# Editing a nanobody against a Tetrasphaera beta helix protein

Binding this site meant accommodating positively charged side chains right beside small nonpolar surfaces, on a face built from strands and loops. The target was a right handed beta helix domain-containing protein from Tetrasphaera, and the binder was a nanobody (VHH). Structures and binding effects all came from a prediction model, and none was measured.

Target sequence: MMTVKNNILLHNNHNRIGVFDNTVRGGIQVAGNDSPAIRLRNNTVGHNMALRNNDVKIAFVAKNNTIGGQGQCFGNDIAPTGSGNTAGGGLTGQCTNLD

Starting design: EVQLVESGGGLVQPGGSLRLSCAASGSNVNFDIMAWYRQAPGKGRELVAGIADDGQTNYADSVKGRFTISRDNAKNTLYLQMNSLRPEDTAVYYCAFYDKDNWGIDDKQYWGQGTLVTVSS

Modelled complex:
């Protein structure tokens, strides 16, 4: 399923987070969440995808995302796992092994 | 309506082992995440171990190397093998199952009633 949005901003959530099959003209920011699982799959992002300061308990996955800017992963309790991510501005921090 | 039933709790001596089970019944709901939590007297509820439908696992530091979580998706049953038990593991253990089809803000989760594990001489 393809969804077109300006930005995706998810913060202060306590539930599972799934960001799937989106086209985002701006950026994705997933920050400050206390969540059992965060998964981001098959998104096309015009700017940055930032995953910052999340307390992820069980599953943290980023797979097959196409990022125009940077992939930024910092301050998360566990590093995201995954593959197939591309970032025009590079994958940084805890994201460096997601390509 | 989903009901979760824990079993396998009891009284055990330090160094002993127990195997907890949690079975879901009465529904055709598929589950994403299954997890064990525990709550000792006077303390908050804490994650012990979790397992996702893709096999990804996480354990609390206090139980790593001693506890093993597993699941049987065909039976909608979650297990926790607890070895080398210590008095500090004494708690009510709860299972929690998260609905695979209900993601995001309206996250649907189910809890068991709890099973007591007591580790004492």
């Amino acid at each position: 399923m393809m969804t077109v949005k300006n930005n995706i901003l998810l913060h202060n959530n306590h539930n599972r987070i799934g960001v799937f099959d989106n086209t985002v003209r701006g950026g994705i920011q997933v920050a400050g969440n206390d969540s059992p699982a965060i998964r981001l799959r098959n998104n096309t992002v015009g700017h940055n995808m930032a995953l910052r300061n999340n307390d992820v308990k069980i599953a943290f996955v980023a797979k097959n995302n196409t990022i125009g800017g940077q992939g930024q992963c910092f301050g998360n309790d566990i590093a995201p796992t995954g593959s197939g991510n591309t970032a025009g501005g590079g994958l940084t921090g805890q994201c460096t092994n997601l390509d | 309506e989903v009901q979760l039933v824990e079993s396998g709790g009891g009284l055990v001596q330090p160094g002993g082992s127990l195997r907890l089970s949690c079975a879901a019944s009465g529904s055709n709901v598929n589950f994403d995440i299954m997890a064990w939590y525990r709550q000792a007297p006077g303390k908050g509820r804490e994650l012990v171990a979790g397992i996702a439908d893709d096999g990804q696992t996480n354990y609390a530091d206090s139980v790593k190397g001693r506890f093993t979580i597993s699941r049987d998706n065909a039976k909608n049953t979650l297990y926790l093998q607890m070895n080398s038990l210590r008095p500090e593991d004494t708690a009510v253990y709860y299972c929690a199952f998260y609905d695979k089809d209900n993601w995001g803000i309206d996250d649907k989760q189910y809890w068991g009633q709890g099973t007591l594990v007591t580790v004492s001489s």

Numbering ran sequentially along each chain, with no antibody scheme. Edits were all in the binder, and each trial was compared with the running best, initially the starting design.

In that design, binder D32 formed salt bridges with target R16 and R39, and binder I33 rested against target R16, P36, A37 and I58. The binder's CDR3 gathered around target R16, while its CDR2 ran along target residues 57 to 60.

## Trial 1: I to Y at position 33, G to L at position 104

Once these edits were introduced, the predicted interaction weakened, and they were dropped. Binder I33 in CDR1 had filled a largely nonpolar patch, while G104 in CDR3 grazed target N15 and R16. The variant could not be placed reliably. Either larger side chain may have crowded the interface.

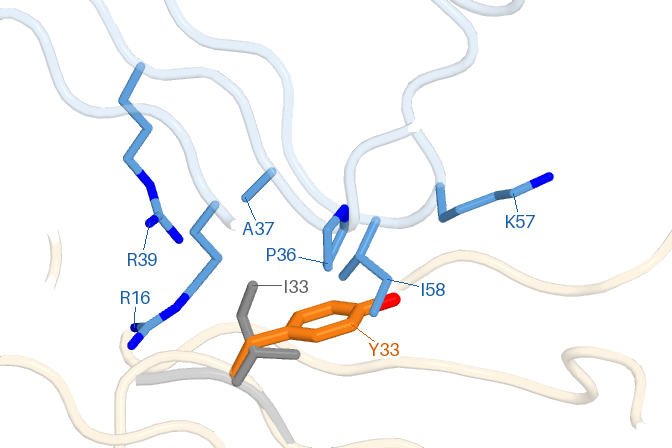
I to Y at position 33, overlaid on the earlier pose near target R16, P36, A37 and I58, with the old side chain gray, the new one orange and target residues blue. Dashes in these pictures mark polar contacts in a single prediction; only those that persist from model to model count as bonds in the text.

## Trial 2: I to M at position 33, Y to E at 98, I to P at 105, D to A at 106

This variant showed poorer predicted binding and was discarded. Binder I33 and Y98 had both leaned on target R16 and P36, whereas I105 and D106 made little or no contact. No dependable pose emerged. Losing the aromatic ring may have mattered, but no edit was isolated.

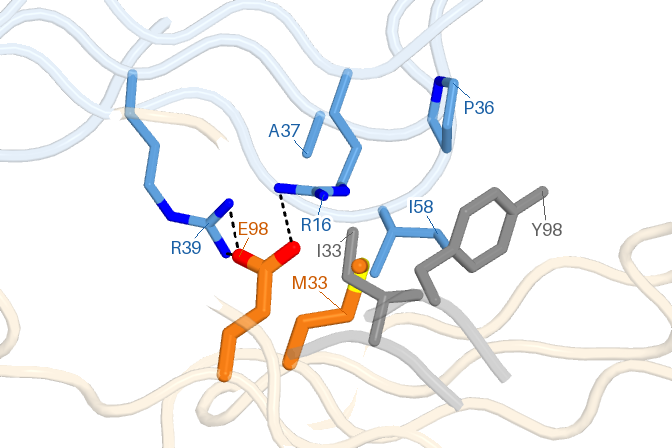
I to M at position 33 and Y to E at 98, near target R16, P36 and I58.

## Trial 3: Q to E at position 56

The E56 variant showed reduced binding in the model and was not kept. Binder Q56 in CDR2 had lain against target A59 and hydrogen bonded to the backbone of target F60. The new pose was uncertain, but a charge was probably costly beside this nonpolar surface.

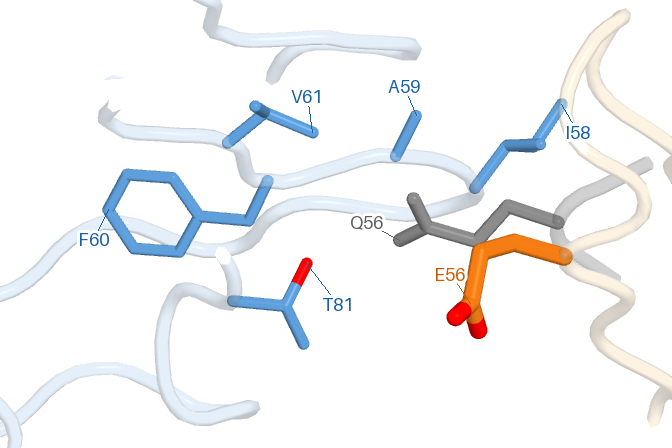
Q to E at position 56, near target A59, F60 and V61.

## Trial 4: G to T at position 104, D to T at 107

Applied to this binder, the pair was predicted to be detrimental, and it was set aside. Binder D107 had held target R16 through a salt bridge and a hydrogen bond to its backbone. Uncharged threonine could not supply that bridge, although enlarging G104 might also explain the unresolved pose.

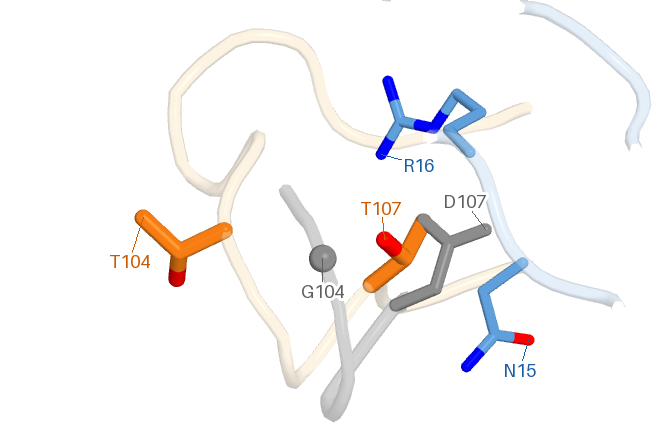
D to T at position 107 and G to T at 104, overlaid on the earlier pose beside target N15 and R16.

## Trial 5: A to R at position 35

With arginine introduced, the modelled interaction weakened, so alanine stayed. Binder A35 in CDR1 had just reached target I58. The variant had no reliable placement, perhaps because a long, charged side chain fitted poorly against that hydrophobic residue.

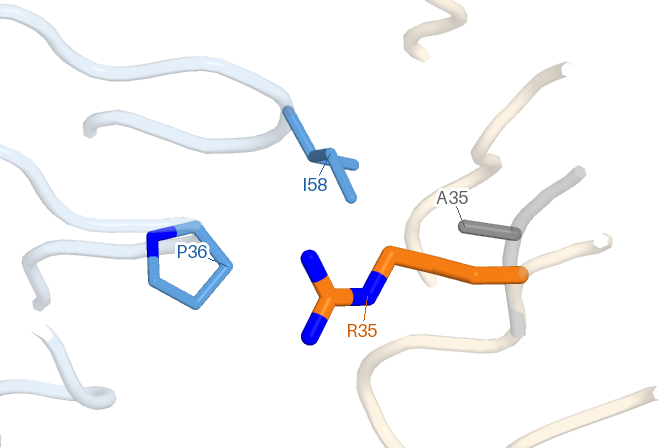
A to R at position 35, near target P36 and I58.

## Trial 6: I to L at position 33

The L33 variant showed better predicted binding and became the running best. Leucine met the same target residues as isoleucine (R16, P36, A37 and I58), while binder W103 lost contact with target G18 and F20. The contacts did not explain the gain, though moving the side chain's branch outward may have improved the fit.

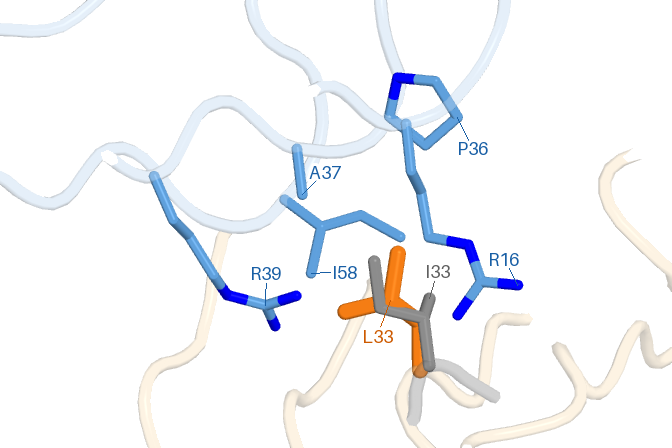
I to L at position 33, among target R16, P36, A37 and I58.

## Trial 7: D to N at position 53, K to H at 108

This variant showed essentially unchanged binding in the model and was not adopted. Before and after, binder position 53 only skimmed target R39, and position 108 target R16, suggesting that both were peripheral. Binder W103 regained target G18 and F20 without evident benefit.

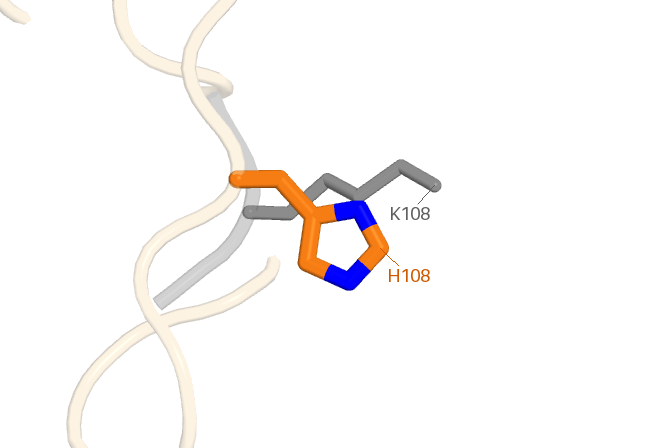
K to H at position 108, with no target residue near enough to draw.

## Trial 8: Q to I at position 56, I to P at 105

Together these edits were predicted to be beneficial, and both were carried forward. Binder I56 kept the contact with target A59 but gave up glutamine's hydrogen bonds to target T81 and the F60 backbone. Binder P105, like isoleucine, only brushed target N15. Better nonpolar packing or a stiffer CDR3 could have been responsible.

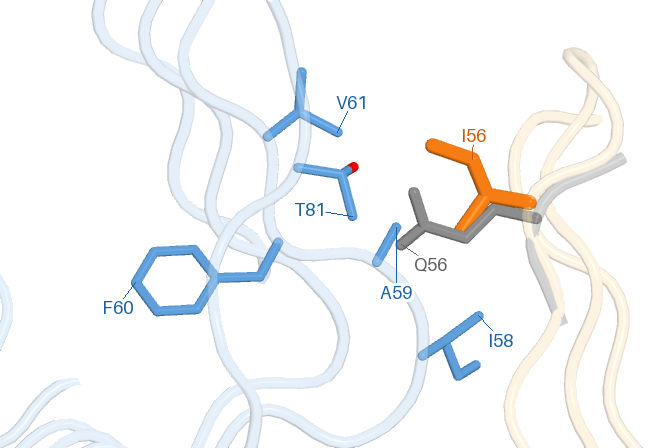
Q to I at position 56, near target A59, F60, V61 and T81.

## Trial 9: G to D at position 50

Once aspartate was introduced, the predicted interaction weakened sharply, so glycine stayed. Binder G50 in CDR2 had sat at the edge of target I58. The variant found no trustworthy pose, plausibly because a carboxylate was forced into a tight, nonpolar space.

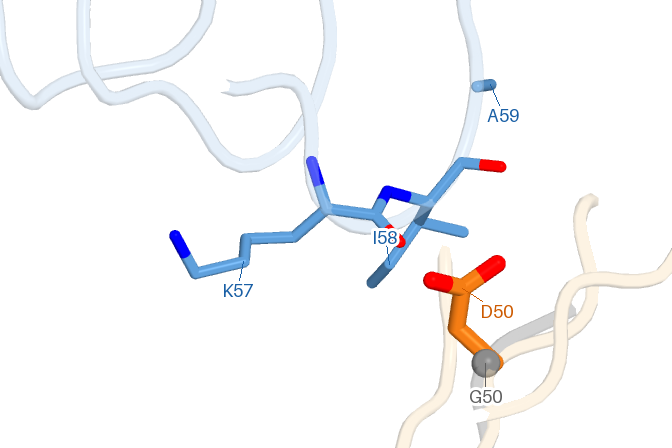
G to D at position 50, overlaid on the earlier pose near target K57, I58 and A59.

## Trial 10: D to W at position 99, D to W at 107

The double tryptophan variant showed poorer predicted binding and was dropped. Binder W99 preserved the backbone hydrogen bond to target R16, but W107 lost aspartate's hold on that arginine and lay only against target N15. Binder Y98 also left target R16, and W103 left target I17. As in trial 4, the missing salt bridge was a likely but unisolated cause.

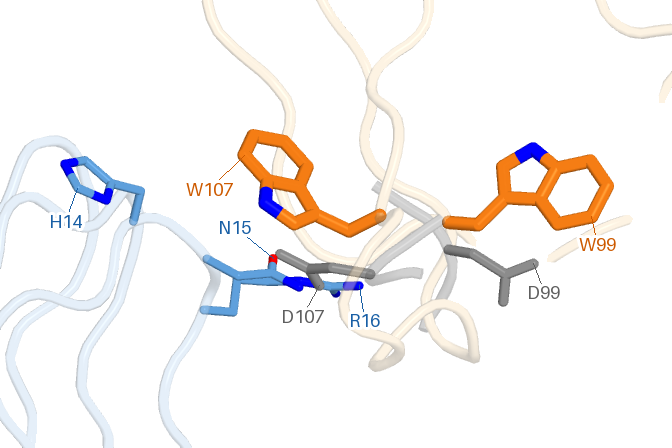
D to W at positions 99 and 107, near target H14, N15 and R16.

## Trial 11: D to E at position 54, N to G at 58

This variant showed improved binding in the model and became the running best. In CDR2, binder D54 had scarcely reached target R41, whereas the longer E54 formed salt bridges with target R39 and R41. Binder G58 surrendered asparagine's hydrogen bond to the target K57 backbone and most of its contact with target I58. The new bridges were the likelier benefit, though neither edit was tried alone.

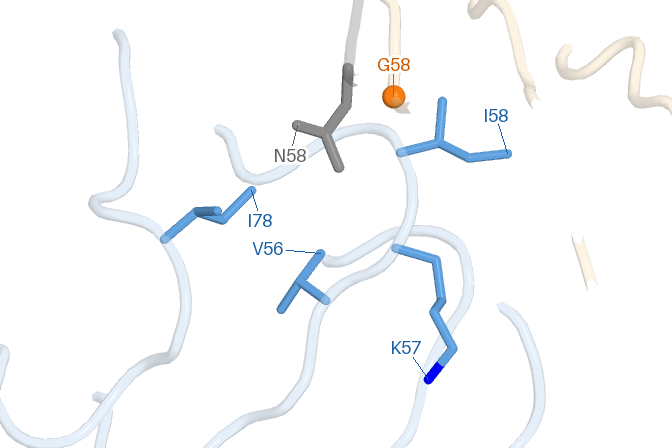
N to G at position 58, near target K57 and I58.

## Trial 12: N to T at position 30, N to H at 102, D to R at 106, Q to K at 109

Applied together, these edits were predicted to benefit binding, and all were kept. Binder positions 30, 106 and 109 had no persistent target contact before or after, and H102 lost the backbone hydrogen bond that N102 had made to target R16. The contacts left the gain unexplained.

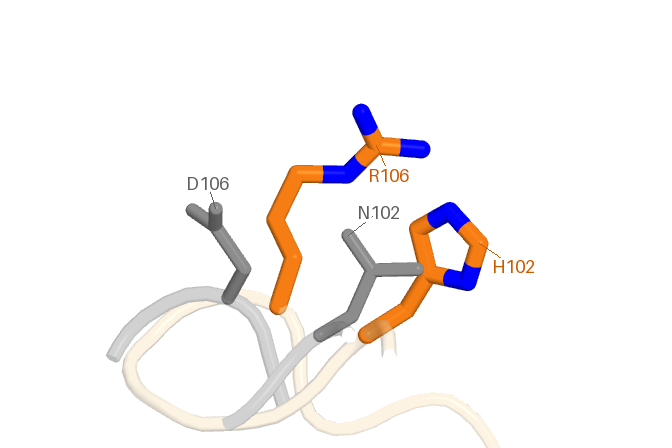
N to H at position 102 and D to R at 106, with no target residue within drawing range.

## Trial 13: I to Y at position 51, H to F at 102

With these edits introduced, the modelled interaction weakened greatly, and both were discarded. Binder position 51 remained marginal to target I58, and F102 restored the backbone hydrogen bond to target R16. Binder D32 and D53 gained contacts with target R39, but L33 lost target A37. The interface may have shifted, though these changes hardly accounted for so large a loss.

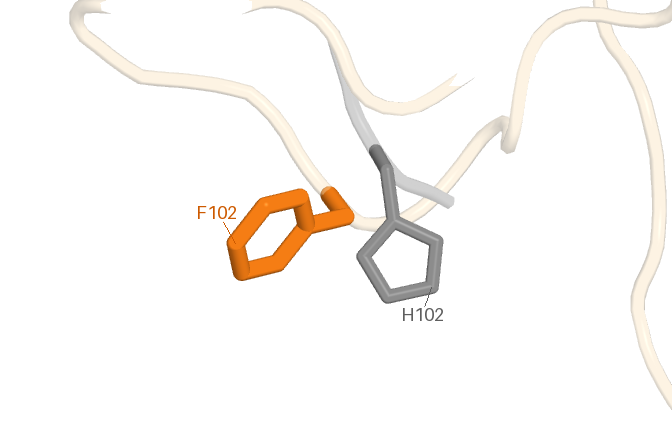
H to F at position 102, with no target residue close enough to show.

## Trial 14: I to S at position 56

The S56 variant showed poorer predicted binding, so isoleucine stayed. Both residues touched target A59, but serine offered much less nonpolar surface. Together with trial 3, this suggested a preference for hydrophobic bulk here.

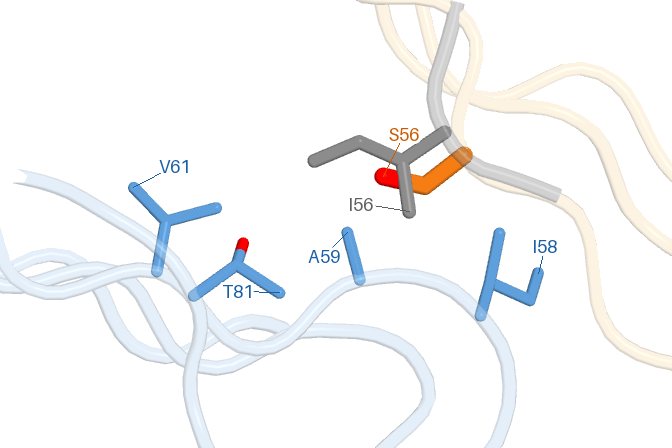
I to S at position 56, near target A59, V61 and T81.

## Trial 15: G to E at position 50

The E50 variant showed greatly reduced binding in the model and was not kept. Where binder G50 had skirted target I58, glutamate, like aspartate, left the pose undetermined. With only acids tried, size and charge could not be separated.

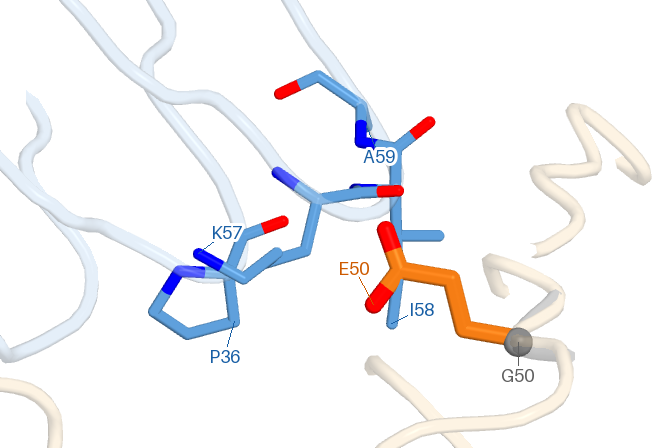
G to E at position 50, overlaid on the earlier pose near target P36, K57 and I58.

## Trial 16: L to I at position 33, I to R at 56, G to M at 58, D to Y at 99

This combination was predicted to be highly detrimental and was dropped. No credible pose remained. It reversed trial 6, put a charge where binder I56 had met target A59, added bulk near target K57 and I58, and replaced a residue whose backbone bonded to target R16. Any of these could have contributed.

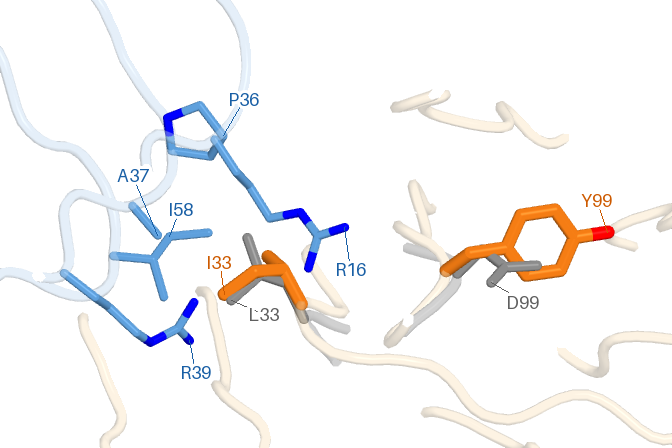
L to I at position 33 and D to Y at 99, near target R16, P36 and I58.

## Trial 17: T to D at position 57, P to S at 105

Once this pair was introduced, the predicted interaction weakened, and it was set aside. Binder position 57 stayed at the fringe of target I58. Binder P105 had by then acquired a backbone hydrogen bond to target N15, which S105 lacked, although H102 gained one to target R16. Proline may have been holding the loop in shape.

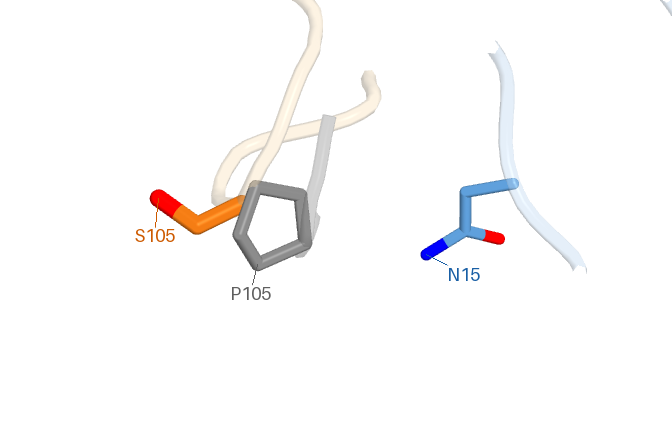
P to S at position 105, beside target N15.

## Trial 18: Y to N at position 98, D to E at 99, K to W at 100, P to L at 105

This variant showed far poorer predicted binding and was discarded. Binder N98 kept target R16 but lost P36, E99 kept its backbone bond to target R16, and W100 and L105 made no lasting contact. Binder W103 left target R16 and G18, and L33 left target A37. New contacts from binder D32 and D53 to target R39 apparently could not offset the loosened CDR3.

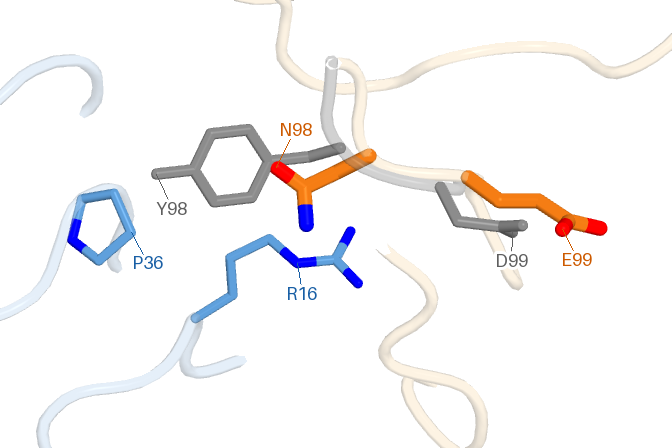
Y to N at position 98 and D to E at 99, near target R16 and P36.

## The final design

The best design overall came from trial 12 and included the edits of trials 6, 8 and 11. Its interface was modelled with confidence, and its predicted binding was far better than at the start.

Final design: EVQLVESGGGLVQPGGSLRLSCAASGSNVTFDLMAWYRQAPGKGRELVAGIADEGITGYADSVKGRFTISRDNAKNTLYLQMNSLRPEDTAVYYCAFYDKDHWGPRDKKYWGQGTLVTVSS

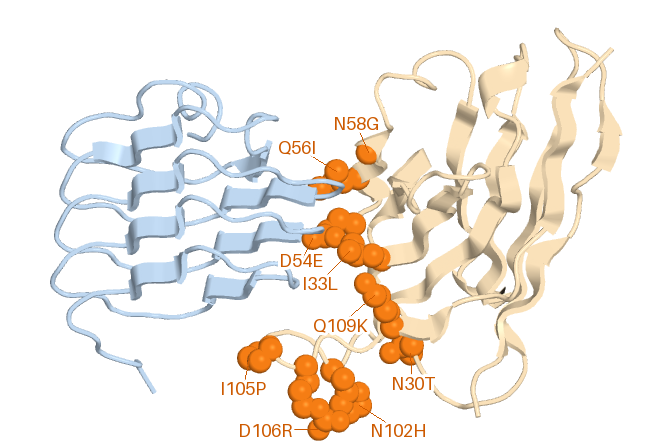
The whole final complex, with the target pale blue, the binder pale orange and side chains that differ from the start as orange spheres.

## What this target wanted from a binder

The predictions favored acidic side chains placed to reach the target's arginines: binder D32 for target R16 and R39, E54 for target R39 and R41, and D107 for target R16. Between the charges, they favored aliphatic residues, with leucine at binder position 33 against target P36, A37 and I58, and isoleucine at 56 against target A59.

In CDR3, the favored design kept aromatic Y98 on target R16 and P36, and W103 on target R16, G18 and F20. The backbones of binder D99, G104 and P105 bonded to target R16 or N15. Binder D32, W103 and framework L47, which lay against target K57, were never edited, so their importance was inferred from contacts alone.

The predictions most clearly disfavored acids at binder position 50, followed by arginine at 35 and glutamate or serine at 56. Replacing Y98, G104, P105 or D107 also fared poorly, though only in combined edits. Negative charge appeared to suit this target where it could meet an arginine, and to be costly beside the nonpolar surface of target I58 and A59.